# Designing a minibinder against a PqqD family chaperone

A phenylalanine lies on a strand at the heart of this site, offering its aromatic ring to a binder. It belongs to our target, a PqqD family peptide modification chaperone from Pseudomonadota.

Target sequence: MAASLFSASWYRVAPLRLRLRSHAEIHRQRFRGEVWYVLQDHQTGRFHRLSPSANLMMSLMDGRRTIAAIWDLVGQKSGDDPPTQDEVISLLSQLHSSDLLQGEMPPTSMNWASAPLPPCAEIF

Starting minibinder, 67 residues: SLKIMPDPGLYADLLEAARRARSEEDLRRRIREVWRRYSDPDGEPWLEPDLLESIAAGLLRVVREER

Predicted starting complex, target first:
């Protein structure tokens, strides 16, 4: 079954303006000519490898852009493999459950999946 | 998506190193040993040493707060 780009649940996150919390830090690494990124959670000591799309999305989360606007920008930059709306919802749910998100929010949208990020997990 | 990091073991091994360390010097020794197991065959670390130290220091802090 082909994965859909769109999610019926998108309305829950689309208007949110979110930011990583200050104890979350993204590190850019260069290894053998490749660039890749590590999200370090200083509160728990956990860390996670980020795909280029995940890094781009999280880098654009400045508390001013909506998730919808960020998704559009990431999709434009992703060529053949744009993140789907379900992937974005899953990422945000995991970040929220790991206490890595903050932001100005519409009142109706915070109930999503509660599983925290596993250590060294690849994020979409 | 390709992974550079071996899947689940590094975090667990670093956490265990932090739990077993008797001093800061002992922690650095244990971290280097864990790191060497996850380095590529040429010995070049897939994480910069400063980032690995930062991760390990964070794990030590977490362990100290447990007891």
């Amino acid at each position: 079954m082909a994965a859909s780009l769109f999610s019926a649940s998108w309305y829950r996150v689309a208007p949110l303006r979110l930011r990583l919390r200050s104890h979350a830090e993204i590190h850019r690494q260069r290894f053998r000519g490749e660039v890749w990124y590590v999200l370090q959670d200083h509160q728990t000591g956990r860390f996670h490898r980020l795909s280029p799309s995940a890094n781009l999305m999280m880098s654009l989360m400045d508390g001013r852009r909506t998730i919808a606007a960020i998704w559009d920008l990431v999709g434009q930059k992703s060529g053949d493999d744009p993140p789907t709306q379900d992937e974005v919802i899953s990422l945000l749910s995991q970040l929220h459950s790991s206490d890595l998100l903050q932001g100005e929010m519409p009142p109706t949208s915070m109930n999503w999946a509660s599983a925290p990020l596993p250590p060294c997990a690849e994020i979409f | 998506s390709l992974k550079i990091m071996p899947d689940p073991g590094l975090y667990a091994d670093l956490l265990e190193a932090a739990r077993r360390a008797r001093s800061e010097e002992d922690l650095r020794r244990r971290i280097r040993e864990v790191w060497r197991r996850y380095s590529d065959p040429d010995g070049e670390p897939w994480l910069e040493p400063d980032l690995l130290e930062s991760i390990a220091a964070g794990l030590l802090r977490v362990v100290r707060e447990e007891r």

All structures and outcomes here are computed, so "stronger" and "weaker" describe how good an interface is predicted to be, untested by experiment.

That phenylalanine is F47, and the binder's L10, L14 and I55 initially gather around it. Binder E44 and W46 rest against target F31, while binder S54 hydrogen-bonds to target Q40. Every substitution is made in the binder, and each design is compared with its parent, the best design so far.

## S1Y

What happens when the N-terminal serine becomes a bulky tyrosine? The design ranks far worse. S1 has no stable contact with the target, and the variant cannot be placed reliably, so contacts leave the drop unexplained.

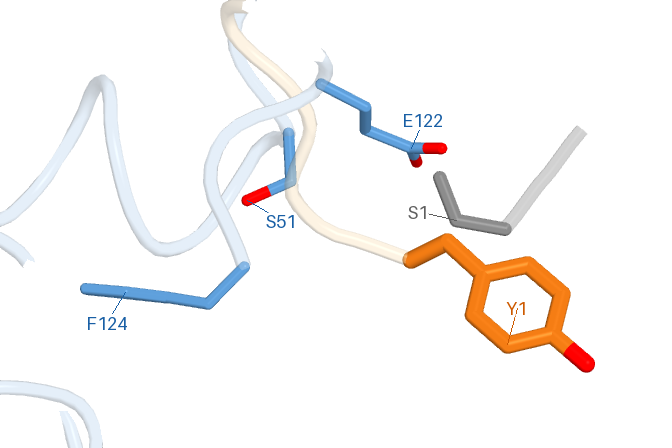
S1Y is overlaid on the parent's pose near target S51, E122 and F124, with the old side chain gray, the new one orange and target residues blue. In every panel, a dashed line is a polar contact in that particular model; the discussion ignores those that don't recur across predictions.

## L14Y

Can tyrosine stand in for this leucine in helix 1? The result is expected to be a weaker binder. L14 lies against target F47, whereas the variant's position is uncertain. A larger, hydroxyl-bearing ring may fit poorly where leucine supplies compact nonpolar packing.

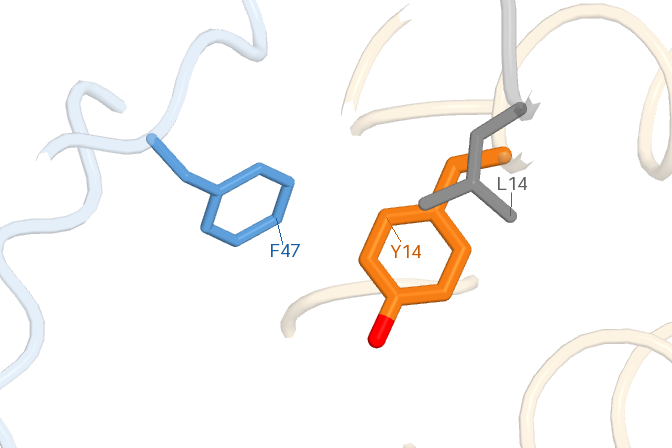
L14Y is shown with target F47.

## E44V+L47R

What about valine and arginine in the loop before helix 3? This design ranks far worse. In the parent, E44 leans on target F31 and L47 has no regular partner. No dependable complex emerges for the variant, and either substitution could be responsible.

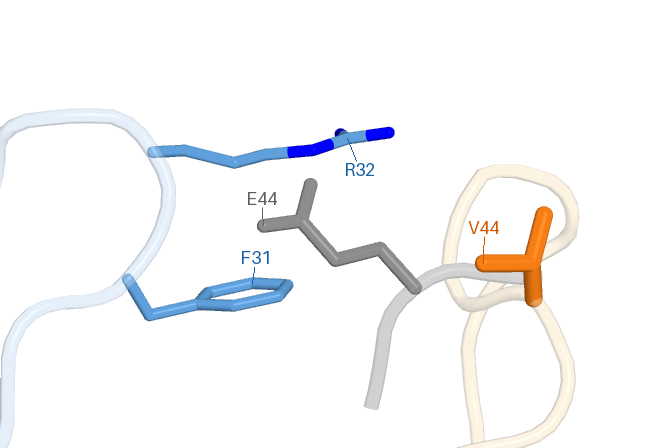
E44V is overlaid on the parent's pose beside target F31 and R32.

## L2Y+E44V

How does the same valine fare with a tyrosine near the N-terminus? We expect a much weaker binder. L2 makes no lasting contact in the parent, and the new pose is unreliable. The recurrence of E44V suggests that the packing on target F31 may matter, but E44V is never tested alone.

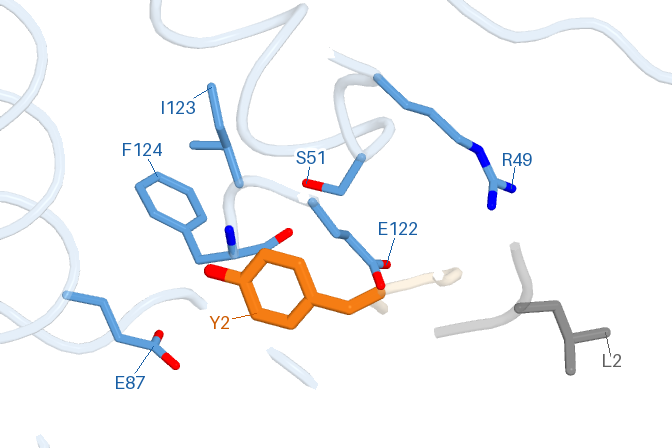
L2Y is overlaid on the parent's pose near target R49, S51, E87 and F124.

## K3I

Does isoleucine, a common strand residue, suit this position in strand 1? The design ranks worse. K3 only grazes target R49 and E122, and the variant has no convincing placement. Such faint contacts do little to explain the result.

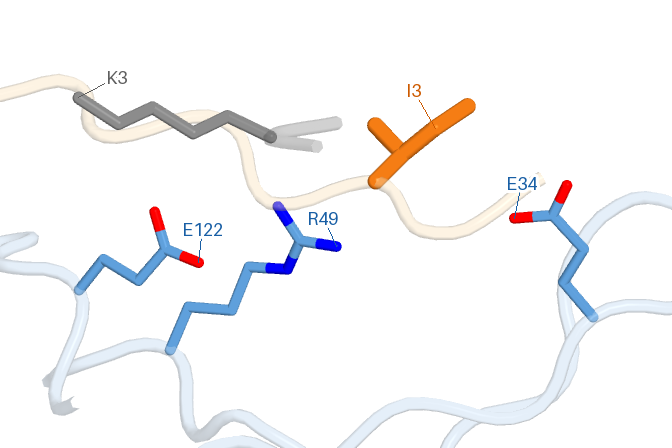
K3I is overlaid on the parent's pose near target E34, R49 and E122.

## E44K+L47Q

What if the loop before helix 3 takes lysine and glutamine? It is predicted to bind much more weakly. E44's contact with target F31 is again at stake, L47 has none to lose, and the new arrangement is uncertain. Every substitution tried at 44 removes a negative charge near target R32, a possible cost, though each comes with another change.

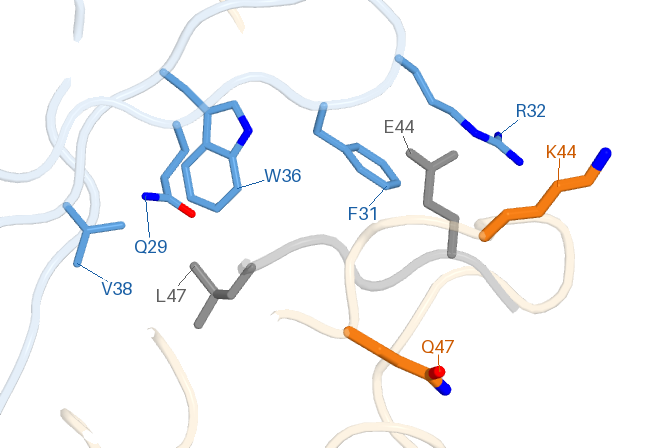
E44K+L47Q is overlaid on the parent's pose near target Q29, F31, R32 and W36.

## D7Y+L10N

Can the loop before helix 1 take a tyrosine while the helix takes an asparagine? The pair ranks far worse. D7 merely brushes target C120, but L10 rests on target F47. Polar asparagine is plausibly a poor partner for that ring, although without a trustworthy pose or separate tests we cannot assign blame.

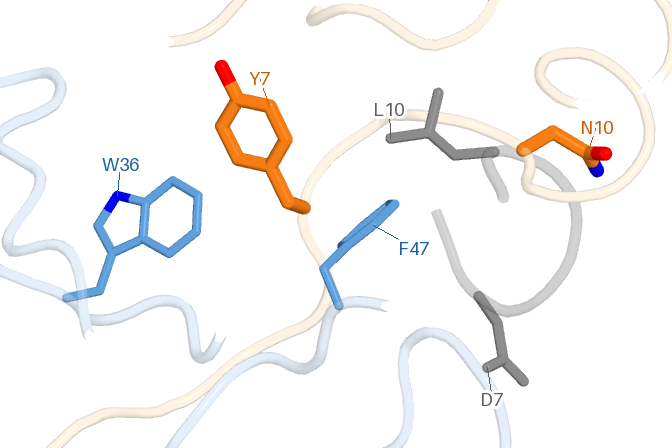
D7Y+L10N is overlaid on the parent's pose beside target W36 and F47.

## L2A

What does trimming this loop leucine to alanine do? The design ranks worse, so the starting sequence remains the parent. L2 has no persistent partner and the variant has no settled pose, leaving the cause unclear.

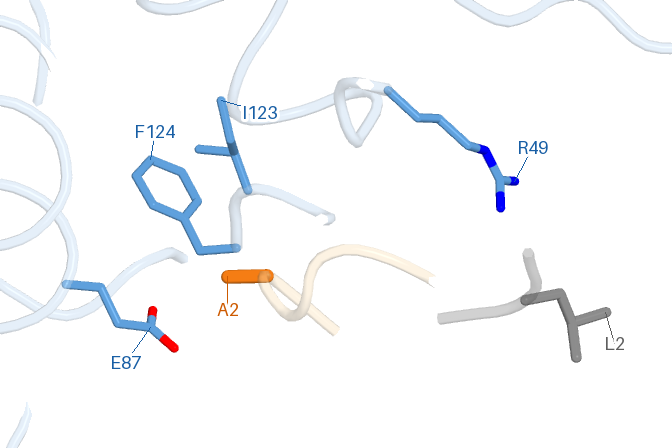
L2A is overlaid on the parent's pose near target R49, E87, I123 and F124.

## P8E

How does glutamate compare with proline at the start of helix 1? It is expected to give a stronger binder, and this design becomes the parent. P8 has no stable contact, whereas E8 forms a salt bridge with target R46, and binder D7 gains one with target R49. The acidic patch appears to complement the arginines flanking target F47.

In this parent's model the N-terminus is also engaged. Binder L2 nestles among the target's helices, and strand 1 pairs with the backbone of target R49 and S51.

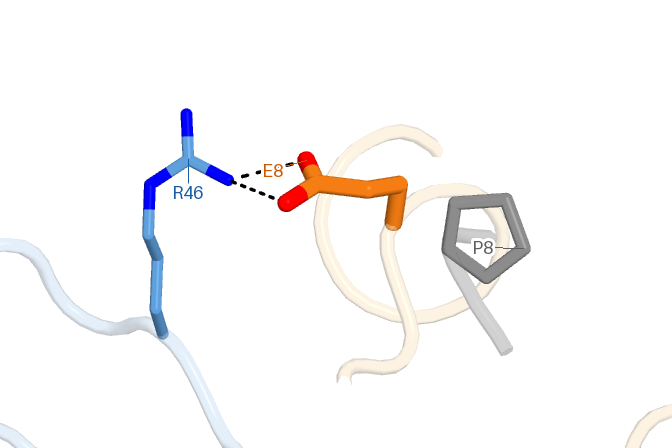
P8E is shown beside target R46, with the earlier binder overlaid on the variant's pose.

## L2F

What does phenylalanine do in the N-terminal loop? The design ranks about level, and the parent stays. L2 touches target S53, A54, M57, P83, E87, V88 and L91, of which F2 keeps S53, P83 and E87. Hydrogen bonds from binder S1 and K3 to target S51 are lost, while binder E44 picks up target F31 and R32. The gains and losses may cancel.

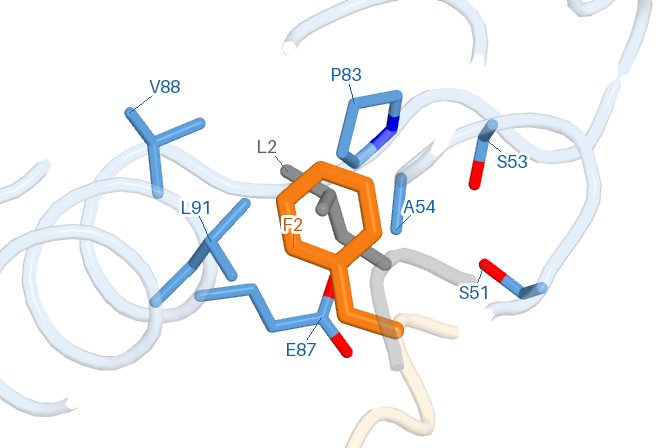
L2F is shown among target S53, A54, P83, E87, V88 and L91.

## K3R

Does exchanging one positive residue for another matter in strand 1? The arginine design is expected to be a weaker binder. Both residues hydrogen-bond to target S51 through their backbone, so the contacts do not account for the difference.

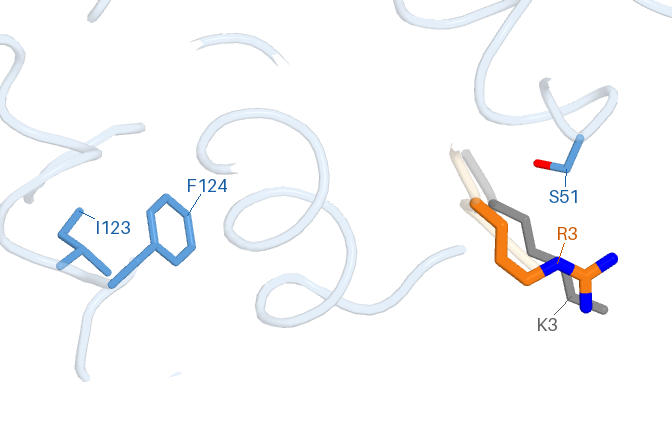
K3R is shown with target S51, I123 and F124.

## M5F+D42S

What follows from phenylalanine in strand 1 and serine in the loop after helix 2? The design ranks worse. F5 preserves M5's backbone bond and packing with target R49, and S42 hydrogen-bonds to target R32, which D42 only skims. However, binder L2 loses target L91. A new hydrogen bond does not guarantee a better interface.

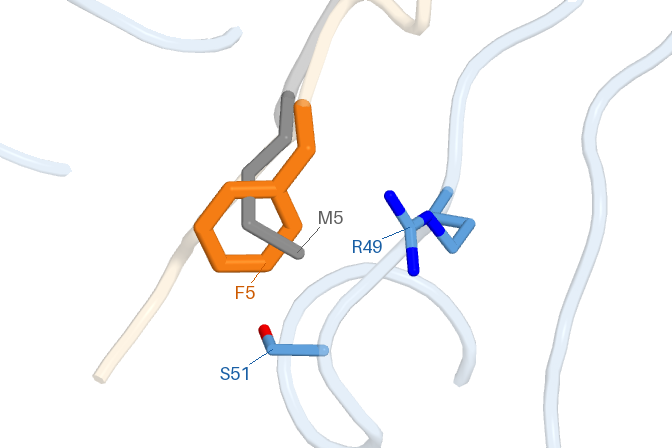
M5F is shown with target R49 and S51.

## W46E

Can glutamate replace the tryptophan in that same loop? The prediction is a weaker binder. Both residues make only glancing contact with target Q29, R30 and F31, so the interface offers no explanation. Tryptophan might instead support the binder's own fold.

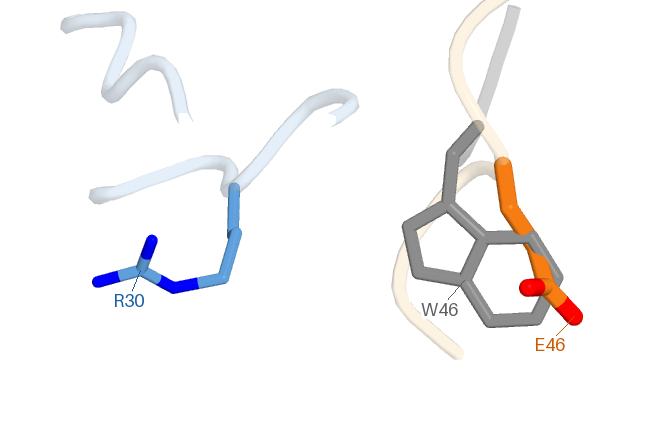
W46E is shown beside target R30.

## E8A+V62T

What about alanine in helix 1 together with threonine in helix 3? This design ranks worse. A8 cannot form E8's salt bridge with target R46, and the bridge from binder D7 to target R49 disappears too. T62 loses V62's light touch on target T44. Given the P8E result, lost charge pairing is the likelier cause, though V62T may contribute.

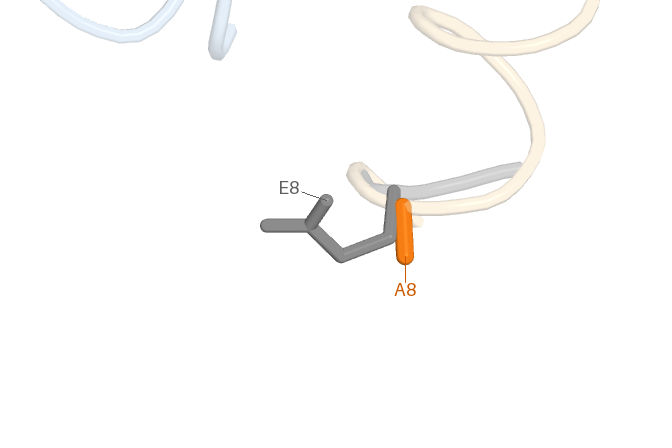
E8A is shown with the earlier binder overlaid on the variant's pose and no target residue close enough to draw.

## S39T+G58T

How do threonines fare after helix 2 and within helix 3? The design ranks better, and both are carried forward. T39 gives up S39's contact with target F31, but T58 reaches target H42 and G45, where glycine has no steady hold. Binder E44 also settles on target F31, and binder W46 on target F47 and R49. Filling the space at 58 may help, but neither substitution is tested alone.

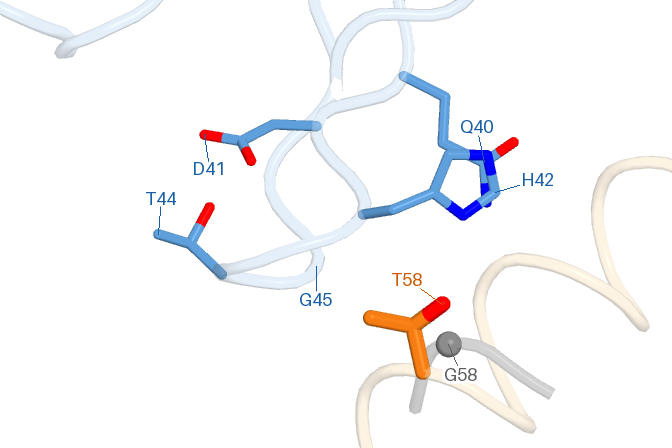
G58T is shown with target Q40, H42, T44 and G45.

## L2F+K3A

What if phenylalanine returns to the N-terminal loop, with alanine beside it in strand 1? This is expected to be a stronger binder and becomes the parent. F2 keeps all of L2's partners and adds target L91. A3 retains K3's hydrogen bonds to target S51 and also meets target W36.

Elsewhere, binder D7 gains a backbone bond to target F47 and binder W35 engages target Q29, while binder E44 and W46 lose packing. Since L2F alone is neutral in an earlier parent, the small neighbor may help the ring settle, but the intervening threonines could also matter.

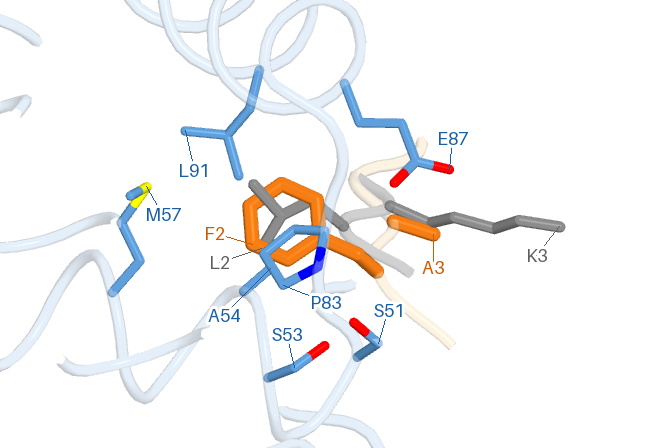
L2F+K3A is shown with target S51, S53, M57, P83, E87 and L91.

## M5P+Y11R

What comes of proline in strand 1 and arginine in helix 1? The design ranks far worse. Proline lacks an amide hydrogen, and M5's backbone bond to target R49 gives way to faint contacts with target H48 and Q94. R11 keeps Y11's contacts with target T44, G45 and R46, but brings positive charge close to R46.

The binder shifts, and its A3 loses backbone pairing with target S51, although its D40 gains a salt bridge with target R32. Strand disruption and charge repulsion are both plausible causes.

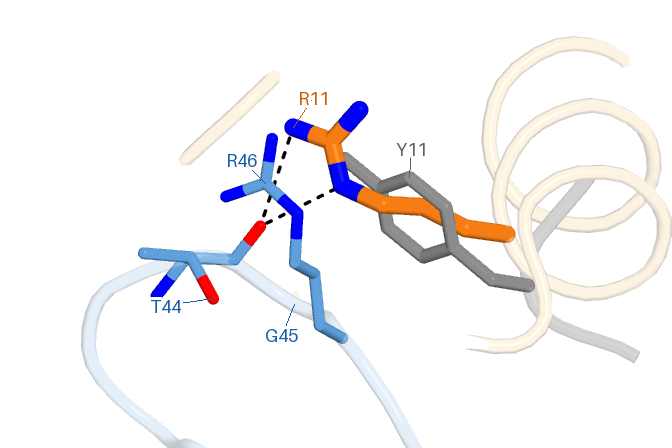
Y11R is shown with target T44, G45 and R46.

## The design with L2F+K3A+P8E+S39T+G58T

The best design overall is the one reached with L2F+K3A. It ranks far better than the start, and its interface is predicted with confidence.

Final sequence: SFAIMPDEGLYADLLEAARRARSEEDLRRRIREVWRRYTDPDGEPWLEPDLLESIAATLLRVVREER

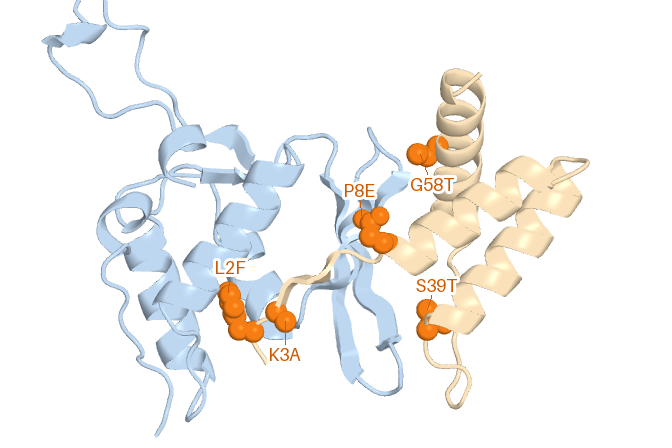
The final complex shows the target in pale blue and the binder in pale orange, with side chains that differ from the start as orange spheres.

## What does this target want from a binder?

The predictions favor an N-terminal strand whose backbone, at binder positions 3, 5 and 7, pairs with target S51, R49 and F47. Hydrophobic F2 and I4 anchor it near target L91, with the ring at 2 favored in combination with a small alanine at 3.

They also favor nonpolar cover for target F47, supplied by binder L10, L14, W35 and I55, and acids at binder positions 7 and 8 facing target R49 and R46. Binder Y11 and S54 add hydrogen bonds to target T44 and Q40. Threonines at 39 and 58 are favored together, although neither is a main contact in the final model.

The models argue against tyrosine at binder position 14, isoleucine or arginine at 3, and glutamate at 46. Less directly, paired substitutions warn against proline at 5, a polar residue at 10, positive charge at 11, and removing the acids at 8 and 44.